# Swapping side chains in a nanobody against a Cytophagales lipocalin

The target was a lipocalin/cytosolic fatty-acid binding domain-containing protein from Cytophagales.

Target sequence: MIYLTKEEKAKFEVVSHVDLNKYLGKWYEIAHLPFKFEDGCSNITATYTLNNNGSISVLNERMKDGKTKQATGKAKVVDKNSGAKLKVTFFWPFYGDYWIIKLDENYSYSVVGTPNRKFLWILSRTKQIDSELNSELIEFAKSKGFNVDNLIKTSHN

Starting nanobody, numbered sequentially: QVQLQESGGGLVQAGGSLRLSCAASGSILSRYSVDWDRQAPGKQRELVATIYPNGSTNYADSVKGRFTISRDNAKNTVYLQMNSLKPEDTAVYYCNARYYPGPGGGYDYWGQGTQVTVSS

This is the structural model for those sequences.
């Protein structure tokens, strides 16, 4: 288990600004960093929709054993300065951190992590990214203290 | 916050049986995949058994036919029935509950472990 002090968590830099309207919509998961999770999942996506009350609806989908599985959740922005720190729950009232630490200028890819470096997601608007970009994003995550050796690549068809 | 508590460990002679329990508070365990792992002194932690939300199970080859993982949803508890115990089963046994709902989620909780010692 990785334990970080309050000061070490504060050094975990997020992107300086996120335009939420550009961030909404569908993202394909390219890779994630929880190990010892269910094997055999593919086509993992997250779709973010803004609700009238300002909250964000989260629809996560995946394919397992030929069947689509869904998880629905809620997110909220908790950092009004950057818009890059969110809290997400799939089982209220248990929220997890969703910190956008790298974001493409054209919102084509996003790297999201937790400040304790336990979870990481590489997201893209496309089902695949080229190998040079993939290597760049993995090296970025490694430079931020994530254990990328455990990274699980998500396949899409 | 989900908290897991293992119990049921102890000292037993080879050939004997023990039943480990993993009880949860703060969340419903049936939503999670639950593993029993073990770690003997100087060894790497190894997966022993898994029970999935749909009730299916998986076992390490070293324990197949001797160990049975099960869940009692009413008691919010997962069990590991260990029969025909061998000295090589001696280890600290850990309960791990995990659930991955996709990006933005990740639930991974561990108990503190319970010692199982099998004497020859």
């Amino acid at each position: 288990m990785i334990y970080l002090t309050k000061e070490e968590k504060a050094k975990f830099e997020v992107v300086s600004h996120v335009d939420l309207n550009k961030y909404l919509g569908k993202w394909y998961e390219i890779a994630h960093l929880p190990f010892k999770f269910e094997d055999g999942c593919s086509n993992i996506t997250a779709t973010y929709t803004l609700n009238n009350n300002g909250s964000i609806s989260v629809l996560n989908e995946r394919m397992k054993d030929g069947k689509t599985k869904q998880a629905t959740g809620k997110a909220k922005v908790v950092d009004k300065n950057s818009g890059a720190k969110l809290k997400v729950t799939f089982f209220w009232p248990f929220y997890g951190d969703y910190w956008i630490i790298k974001l493409d200028e054209n919102y084509s890819y996003s790297v999201v992590g937790t400040p304790n470096r336990k979870f990481l997601w590489i997201l893209s608007r496309t089902k695949q990214i080229d190998s040079e970009l993939n290597s760049e994003l993995i090296e970025f995550a490694k430079s931020k203290g994530f254990n990328v050796d455990n990274l699980i690549k998500t396949s899409h068809n | 916050q989900v908290q897991l508590q293992e119990s049921g460990g102890g000292l037993v002679q080879a050939g004997g049986s023990l039943r480990l329990s993993c009880a949860a508070s703060g969340s419903i365990l049936s939503r999670y995949s639950v593993d029993w792992d073990r770690q003997a002194p100087g060894k790497q932690r190894e997966l022993v058994a898994t029970i999935y939300p749909n009730g299916s199970t998986n076992y390490a080859d070293s324990v197949k036919g001797r160990f049975t993982i099960s869940r009692d949803n009413a008691k919010n508890t997962v069990y590991l029935q260990m029969n025909s115990l061998k000295p090589e089963d001696t280890a600290v046994y850990y309960c791990n509950a995990r659930y991955y709902p996709g990006p933005g989620g990740g639930y991974d909780y561990w108990g503190q472990g319970t010692q199982v010692t099998v004497s020859s």

Every structure here, and every gain or loss in binding, is a computational estimate rather than a measurement.

## CDR3 around target Trp121

Step 1 swapped the nanobody's Tyr100 to Glu, Gly104 to Ala and Gly105 to Ala. Against the reference, initially the starting design, predicted binding was far weaker. Tyr100 had hydrogen-bonded to target Glu29 and Trp121 and rested against His32 and Phe37. The variant could not be placed reliably, perhaps because it brought an acid near Glu29 or crowded the glycine positions.

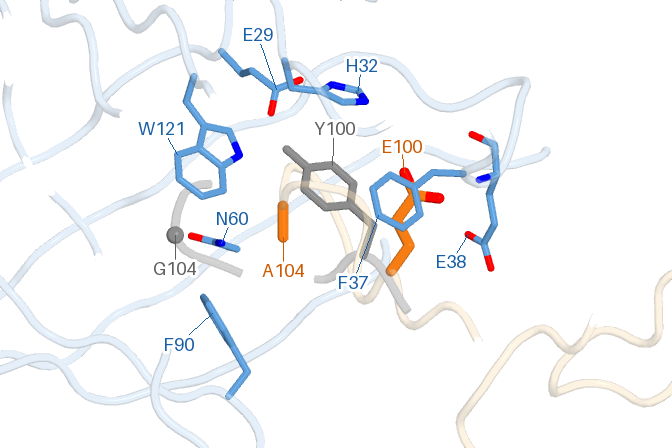
Tyr100 to Glu and Gly104 to Ala, overlaid on the reference pose near target Glu29 and Trp121, with old side chains gray, new ones orange and target residues blue. The close-ups each come from a single predicted structure, whose polar contacts are dashed; a bond that most other predictions lack is treated as absent in the text.

In step 2, with Tyr99 to Arg, Tyr100 to Arg and Tyr107 to Asn, binding was expected to fall steeply. No dependable pose emerged. Tyr107 had hydrogen-bonded to the backbone of target Phe90 and Phe94, and the shorter Asn probably could not reach. The arginines also brought charge to a largely aromatic surface.

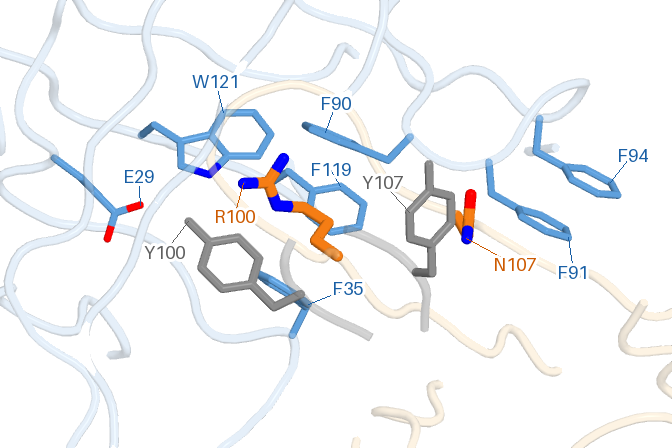
Tyr100 to Arg and Tyr107 to Asn, with target Glu29, Phe90, Phe94 and Trp121.

Step 3 paired Asp35 to Phe in CDR1 with Tyr100 to Leu, which was predicted to be very unfavorable for binding. The new side chains could not make Asp35's salt bridge to target Lys36 or Tyr100's hydrogen bonds. With the docking uncertain, neither swap could be blamed individually.

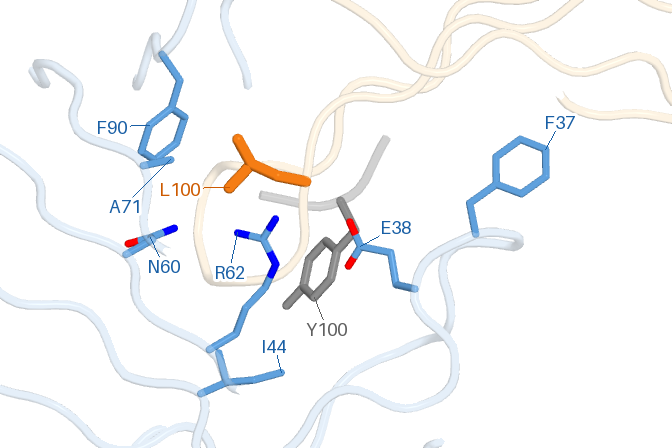
Tyr100 to Leu, with target Phe37, Arg62 and Phe90.

## The target's Phe91 and Phe119

With Tyr32 to Phe and Tyr100 to Leu in step 4, computed binding came out stronger, and this design became the reference. In CDR1, Tyr32 had lacked a lasting contact, whereas Phe32 settled against target Phe91, as did the binder's Ile28 and Tyr107. Leu100 traded the tyrosine's hydrogen bonds for contact with target Phe119. Better nonpolar packing plausibly explained the gain. Since Leu100 also appeared in step 3, its partner swap evidently mattered.

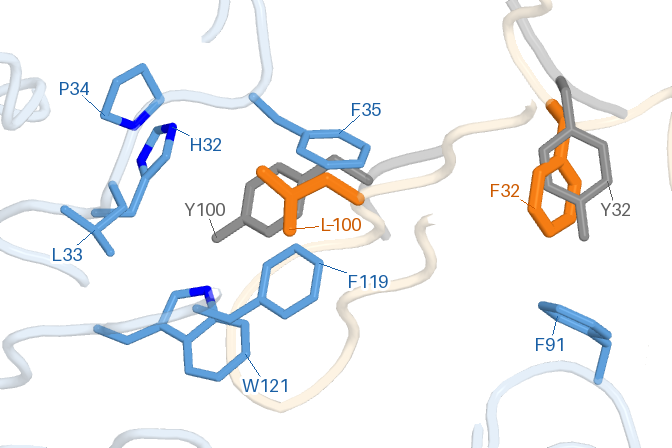
Tyr100 to Leu and Tyr32 to Phe, with target Phe35, Phe91 and Phe119.

Step 5 set Tyr99 to Asn, Gly106 to Leu and Tyr107 to Phe against the new reference, and modelled binding was much weaker. The complex was left unresolved. Asn99 lacked the ring that had lain against target Phe91, and Phe107 lacked the hydroxyl that had bonded to the target's backbone. Either loss could have hurt, as could the added bulk at 106.

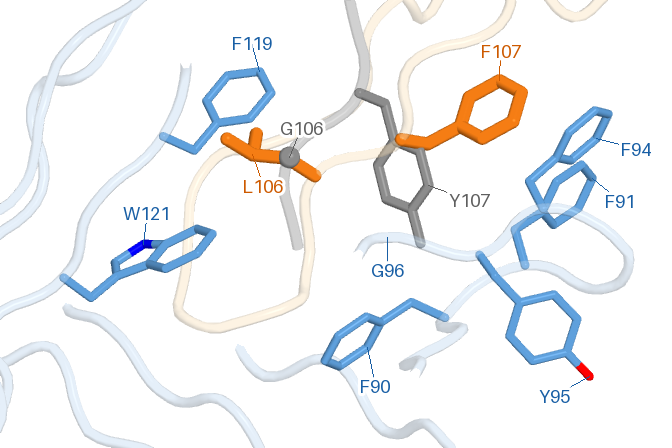
Tyr107 to Phe and Gly106 to Leu, with target Phe90, Phe94 and Trp121.

Once Leu100 to Ser and Gly104 to Arg were introduced in step 6, binding was expected to drop sharply, and no credible pose was found. Ser offered little to replace Leu100's contact with target Phe119. Gly104 had grazed target Val88, Phe90, Tyr98 and Trp121, an unlikely home for a long, charged side chain.

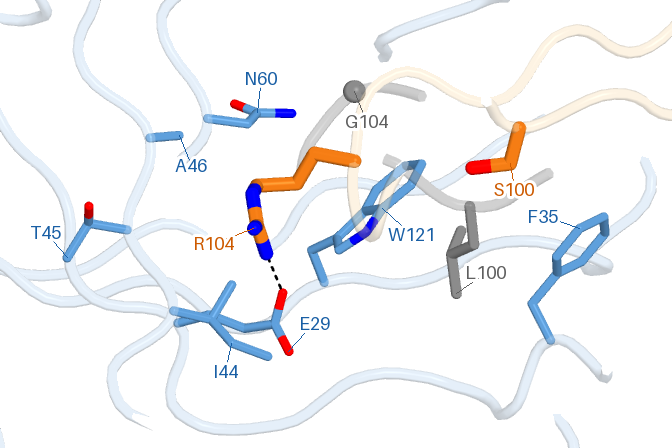
Gly104 to Arg and Leu100 to Ser, with target Glu29, Phe35 and Trp121.

Step 7, combining Tyr52 to Phe in CDR2 with Tyr99 to Ser and Leu100 to Ala, was unfavorable for predicted binding. Phe52 only brushed target Phe37, and Ser99 kept little of the contact with Phe91. Ala100 met target Phe35 instead of Phe119, while the binder's Ile28 left Phe91. The smaller side chains probably covered these rings less well.

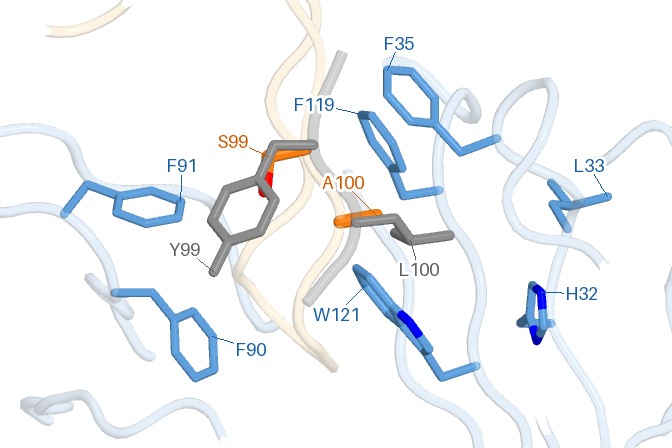
Leu100 to Ala and Tyr99 to Ser, with target Phe35, Phe91 and Phe119.

## The target's Phe35 loop and the neighboring pocket

With Asp35 to Phe, Gly106 to Val and Asp108 to Asn in step 8, predicted binding came out stronger. All three swaps joined the reference. The aspartates' salt bridges to target Lys36 and Lys118 disappeared, as did the one from framework Asp37 to Lys36.

In exchange, the binder's Phe35 and Leu47 met target Phe37. Val106 nestled among target Phe35, Phe119 and Trp121, and Asn108 also touched that Phe35. Tyr52 gained a hydrogen bond to the target's Phe37 backbone and contact with Asp39. Covering aromatic rings seemed to outweigh the lost charge pairs, though no single swap could take the credit. The Phe35 and Leu100 pairing from step 3 was now accommodated in a different background.

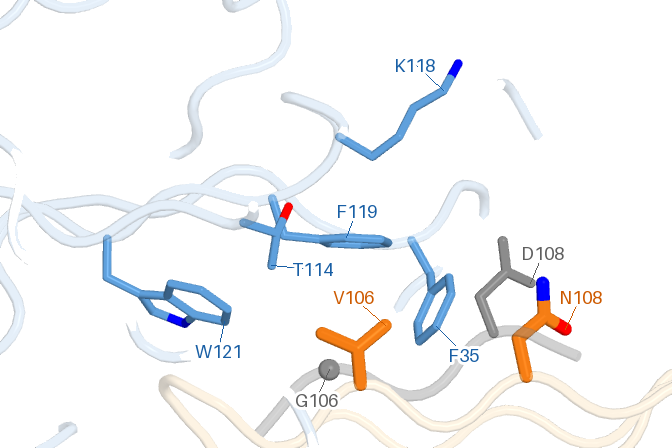
Gly106 to Val and Asp108 to Asn, with target Phe35, Lys118, Phe119 and Trp121.

Step 9 compared Phe35 to His, Pro103 to Arg and Asn108 to Asp with that reference: far weaker predicted binding. Arg103 kept the proline's contacts with target Tyr98, Trp121 and Leu123, adding a salt bridge to Glu29 and hydrogen bonds to Thr45 and Asn60. Asp108 still touched target Phe35. But His35, Leu47 and Tyr52 all lost their hold on target Phe37, which the new polar bonds apparently could not offset.

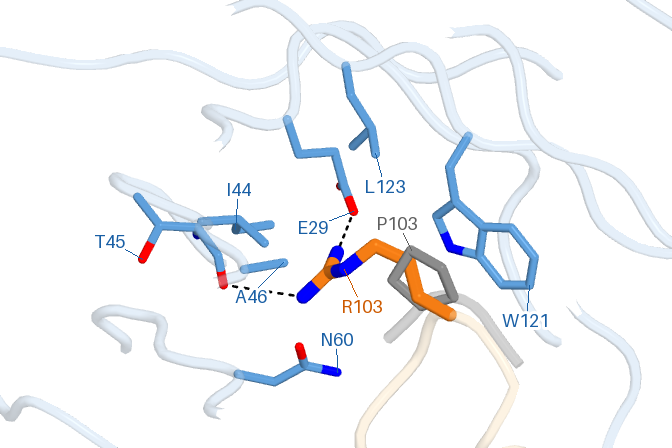
Pro103 to Arg, with target Glu29, Thr45, Asn60 and Trp121.

After Phe35 to Tyr, Gly102 to Gln and Gly104 to Ala in step 10, binding was expected to decrease greatly. The variant had no trustworthy docking. Both glycines had skimmed target Trp121, so side chains there may have crowded the pocket or hindered the loop's turn. Tyr35 also added a hydroxyl to the ring that had faced target Phe37.

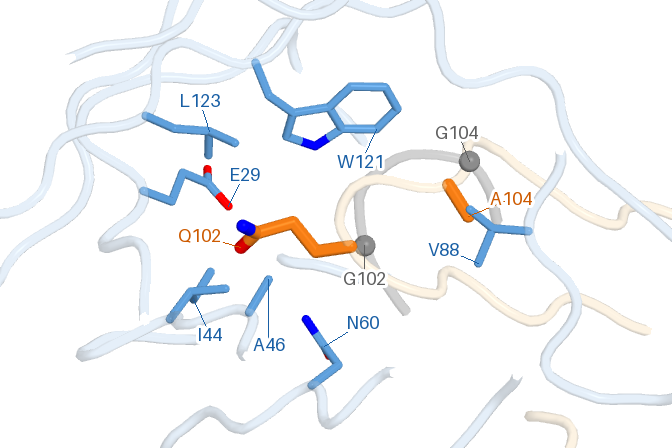
Gly102 to Gln and Gly104 to Ala, with target Asn60, Val88 and Trp121.

Step 11's swaps, Arg98 to Leu, Val106 to Leu and Tyr109 to Glu, were modelled as strongly unfavorable. The nanobody shifted. Leu98 touched target Phe37 but lost the arginine's hydrogen bond to the Lys36 backbone. Leu106 left the aromatic cluster and merely grazed target Tyr95 and Gly96, suggesting that it fitted less well than Val. Glu109 lost a faint contact with target Phe94.

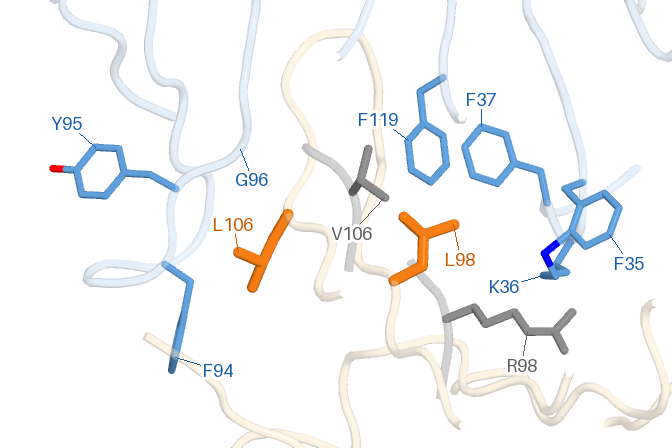
Val106 to Leu and Arg98 to Leu, with target Phe35, Lys36, Phe37 and Tyr95.

With Phe35 to Tyr, Pro101 to Thr and Tyr107 to Leu in step 12, computed binding came out far below the reference, and the pose moved. Tyr35 lost touch with target Phe37. Thr101 still bonded to target Asn60, but the backbone bond to Arg62 was gone. Leu107 kept contact with target Phe91 without the tyrosine's hydrogen bonds. Several anchors seemed to loosen together.

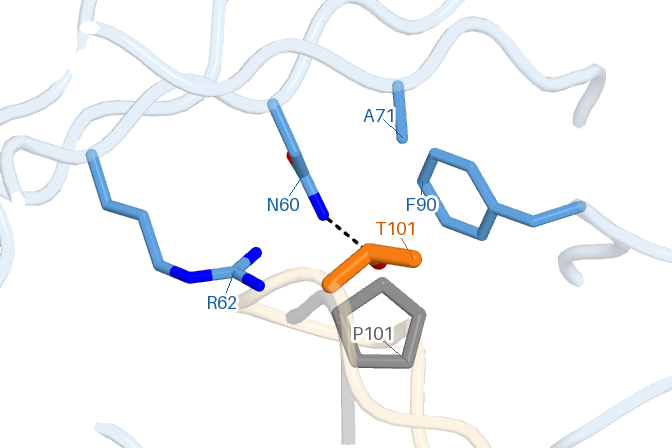
Pro101 to Thr, with target Asn60, Arg62, Ala71 and Phe90.

## The CDR3 tip and its flanks

Step 13 tested Tyr99 to Ser, Pro103 to Val and Val106 to Phe against the reference: much weaker predicted binding, with no settled pose. Ser99 removed a ring from beside target Phe91, and Phe106 may have overfilled the valine's niche. Val103 stayed nonpolar but gave up proline's backbone constraint.

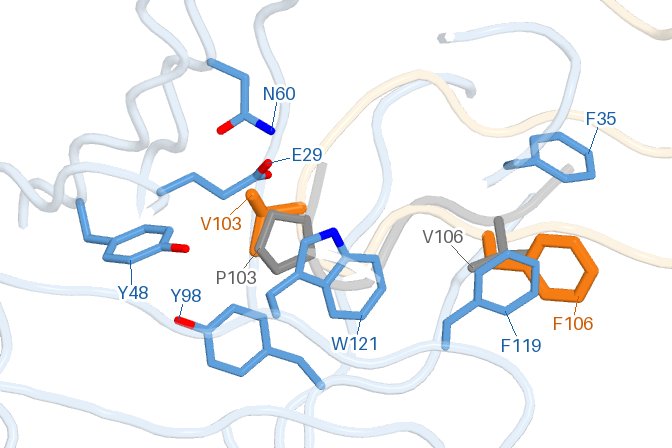
Pro103 to Val and Val106 to Phe, with target Phe35, Tyr98, Phe119 and Trp121.

Once step 14 introduced Phe32 to Trp, Tyr99 to Ile and Pro103 to Gln, binding was expected to decline heavily. Its placement was unreliable. The first two swaps reshaped side chains that had shared target Phe91, while Gln103 put a polar group where proline had met Trp121 and Leu123. Any of these could have spoiled the fit.

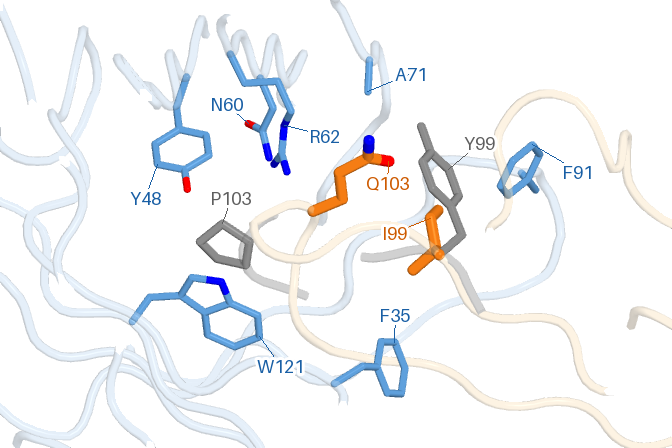
Pro103 to Gln and Tyr99 to Ile, overlaid on the reference pose near target Asn60, Phe91 and Trp121.

In step 15, Tyr99 to Phe with Gly105 to Ser was predicted to be highly unfavorable. Phe99 still lay against target Phe91, and Ser105 touched Phe90 more fully than the glycine had, so local contacts did not explain the drop. Farther away, CDR2 lost the hydrogen bonds from Tyr52 to target Phe37 and from Asn54 to target Asp65.

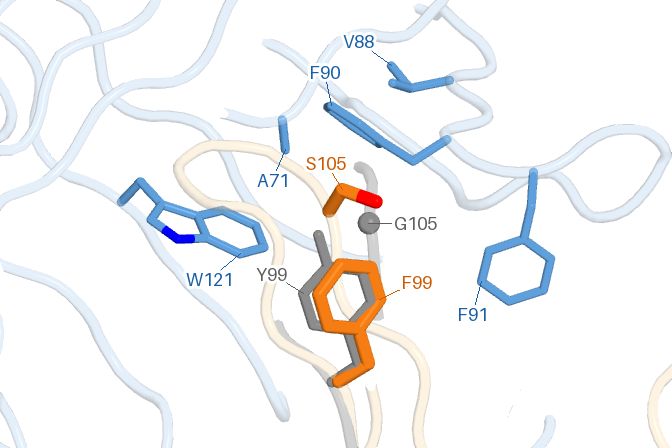
Tyr99 to Phe and Gly105 to Ser, with target Phe90, Phe91 and Trp121.

With Pro103 to Met and Tyr107 to Leu in step 16, modelled binding came out much weaker, and the pose was in doubt. Both replacements were hydrophobic, but Met lacked the rigidity of the proline beside target Trp121, and Leu could not hydrogen-bond to the Phe90 and Phe94 backbone.

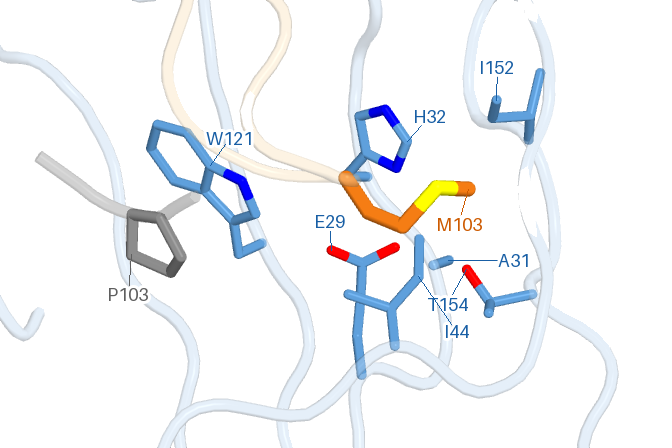
Pro103 to Met, overlaid on the reference pose near target Glu29, Ile44 and Trp121.

Step 17 put Pro103 to Phe and Tyr107 to Thr up against the reference: far weaker computed binding, without a convincing complex. Phe103 may have suited the loop's shape poorly. Thr107 had a hydroxyl but probably lacked the reach to deliver it, and had no ring to lay against target Phe90 and Phe91.

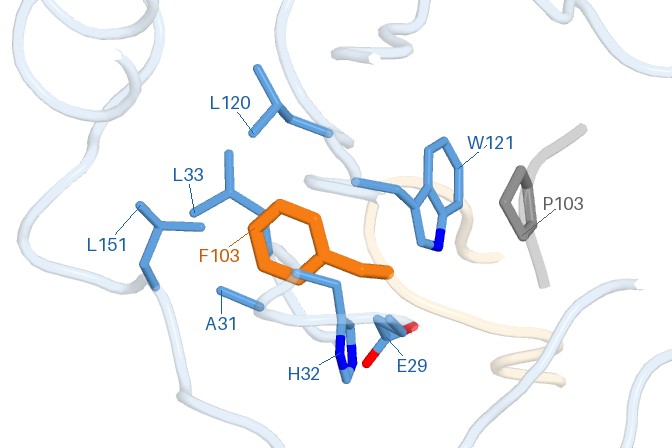
Pro103 to Phe, overlaid on the reference pose near target Glu29, His32 and Trp121.

## CDR2 and the base of CDR3

With Tyr52 to Lys and Arg98 to Tyr in step 18, binding was expected to fall substantially. Lys52 lost the contacts with target Phe37 and Asp39, despite carrying a charge opposite to the aspartate's. Tyr98 still touched target Phe35 but no longer bonded to the Lys36 backbone. Those backbone hydrogen bonds had plausibly helped hold the target's loop against the nanobody.

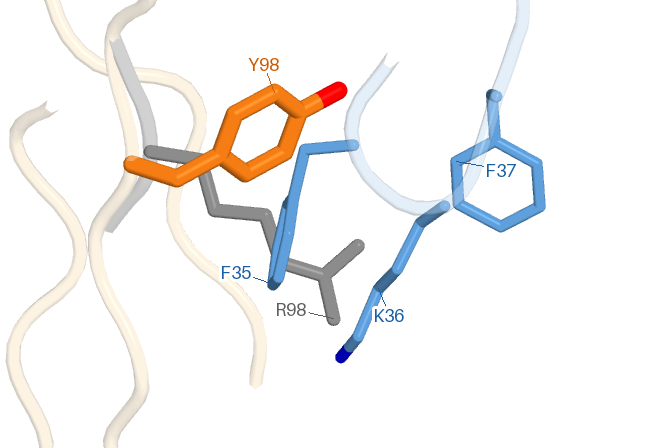
Arg98 to Tyr, with target Phe35, Lys36 and Phe37.

## What this target wants from a binder

The best design came from step 8 and carried Tyr32 to Phe, Asp35 to Phe, Tyr100 to Leu, Gly106 to Val and Asp108 to Asn. Its interface was modelled with confidence, and its predicted binding was far stronger than the starting design's.

Final sequence: QVQLQESGGGLVQAGGSLRLSCAASGSILSRFSVFWDRQAPGKQRELVATIYPNGSTNYADSVKGRFTISRDNAKNTVYLQMNSLKPEDTAVYYCNARYLPGPGGVYNYWGQGTQVTVSS

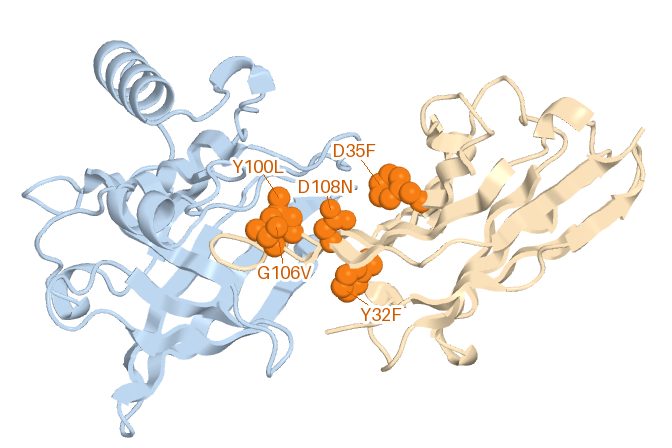
The final complex, with the target pale blue, the binder pale orange and side chains that differ from the start shown as orange spheres.

The predictions favored well-fitted nonpolar cover for the target's aromatic rings. Binder Ile28, Phe32 and Tyr99 gathered around target Phe91, while binder Phe35 and Leu47 covered target Phe37. Leu100 and the compact Val106 shared target Phe35 and Phe119, and neutral Asn108 also rested on that Phe35.

They also favored keeping the CDR3 tip as it was, with Pro101 bonding through its backbone to target Asn60 and Arg62, Pro103 against target Tyr98, Trp121 and Leu123, and glycines at 102, 104 and 105. Around it, binder Tyr52, Arg98 and Tyr107 supplied hydrogen bonds to the target's backbone, whereas the original salt bridges appeared dispensable.

The predictions argued against charged or small residues at binder position 100, more polar rings than Phe at 35, anything larger than Val at 106, and replacing Tyr99, Tyr107 or the tip's prolines and glycines. Because swaps always came in groups, these preferences described combinations more securely than individual residues.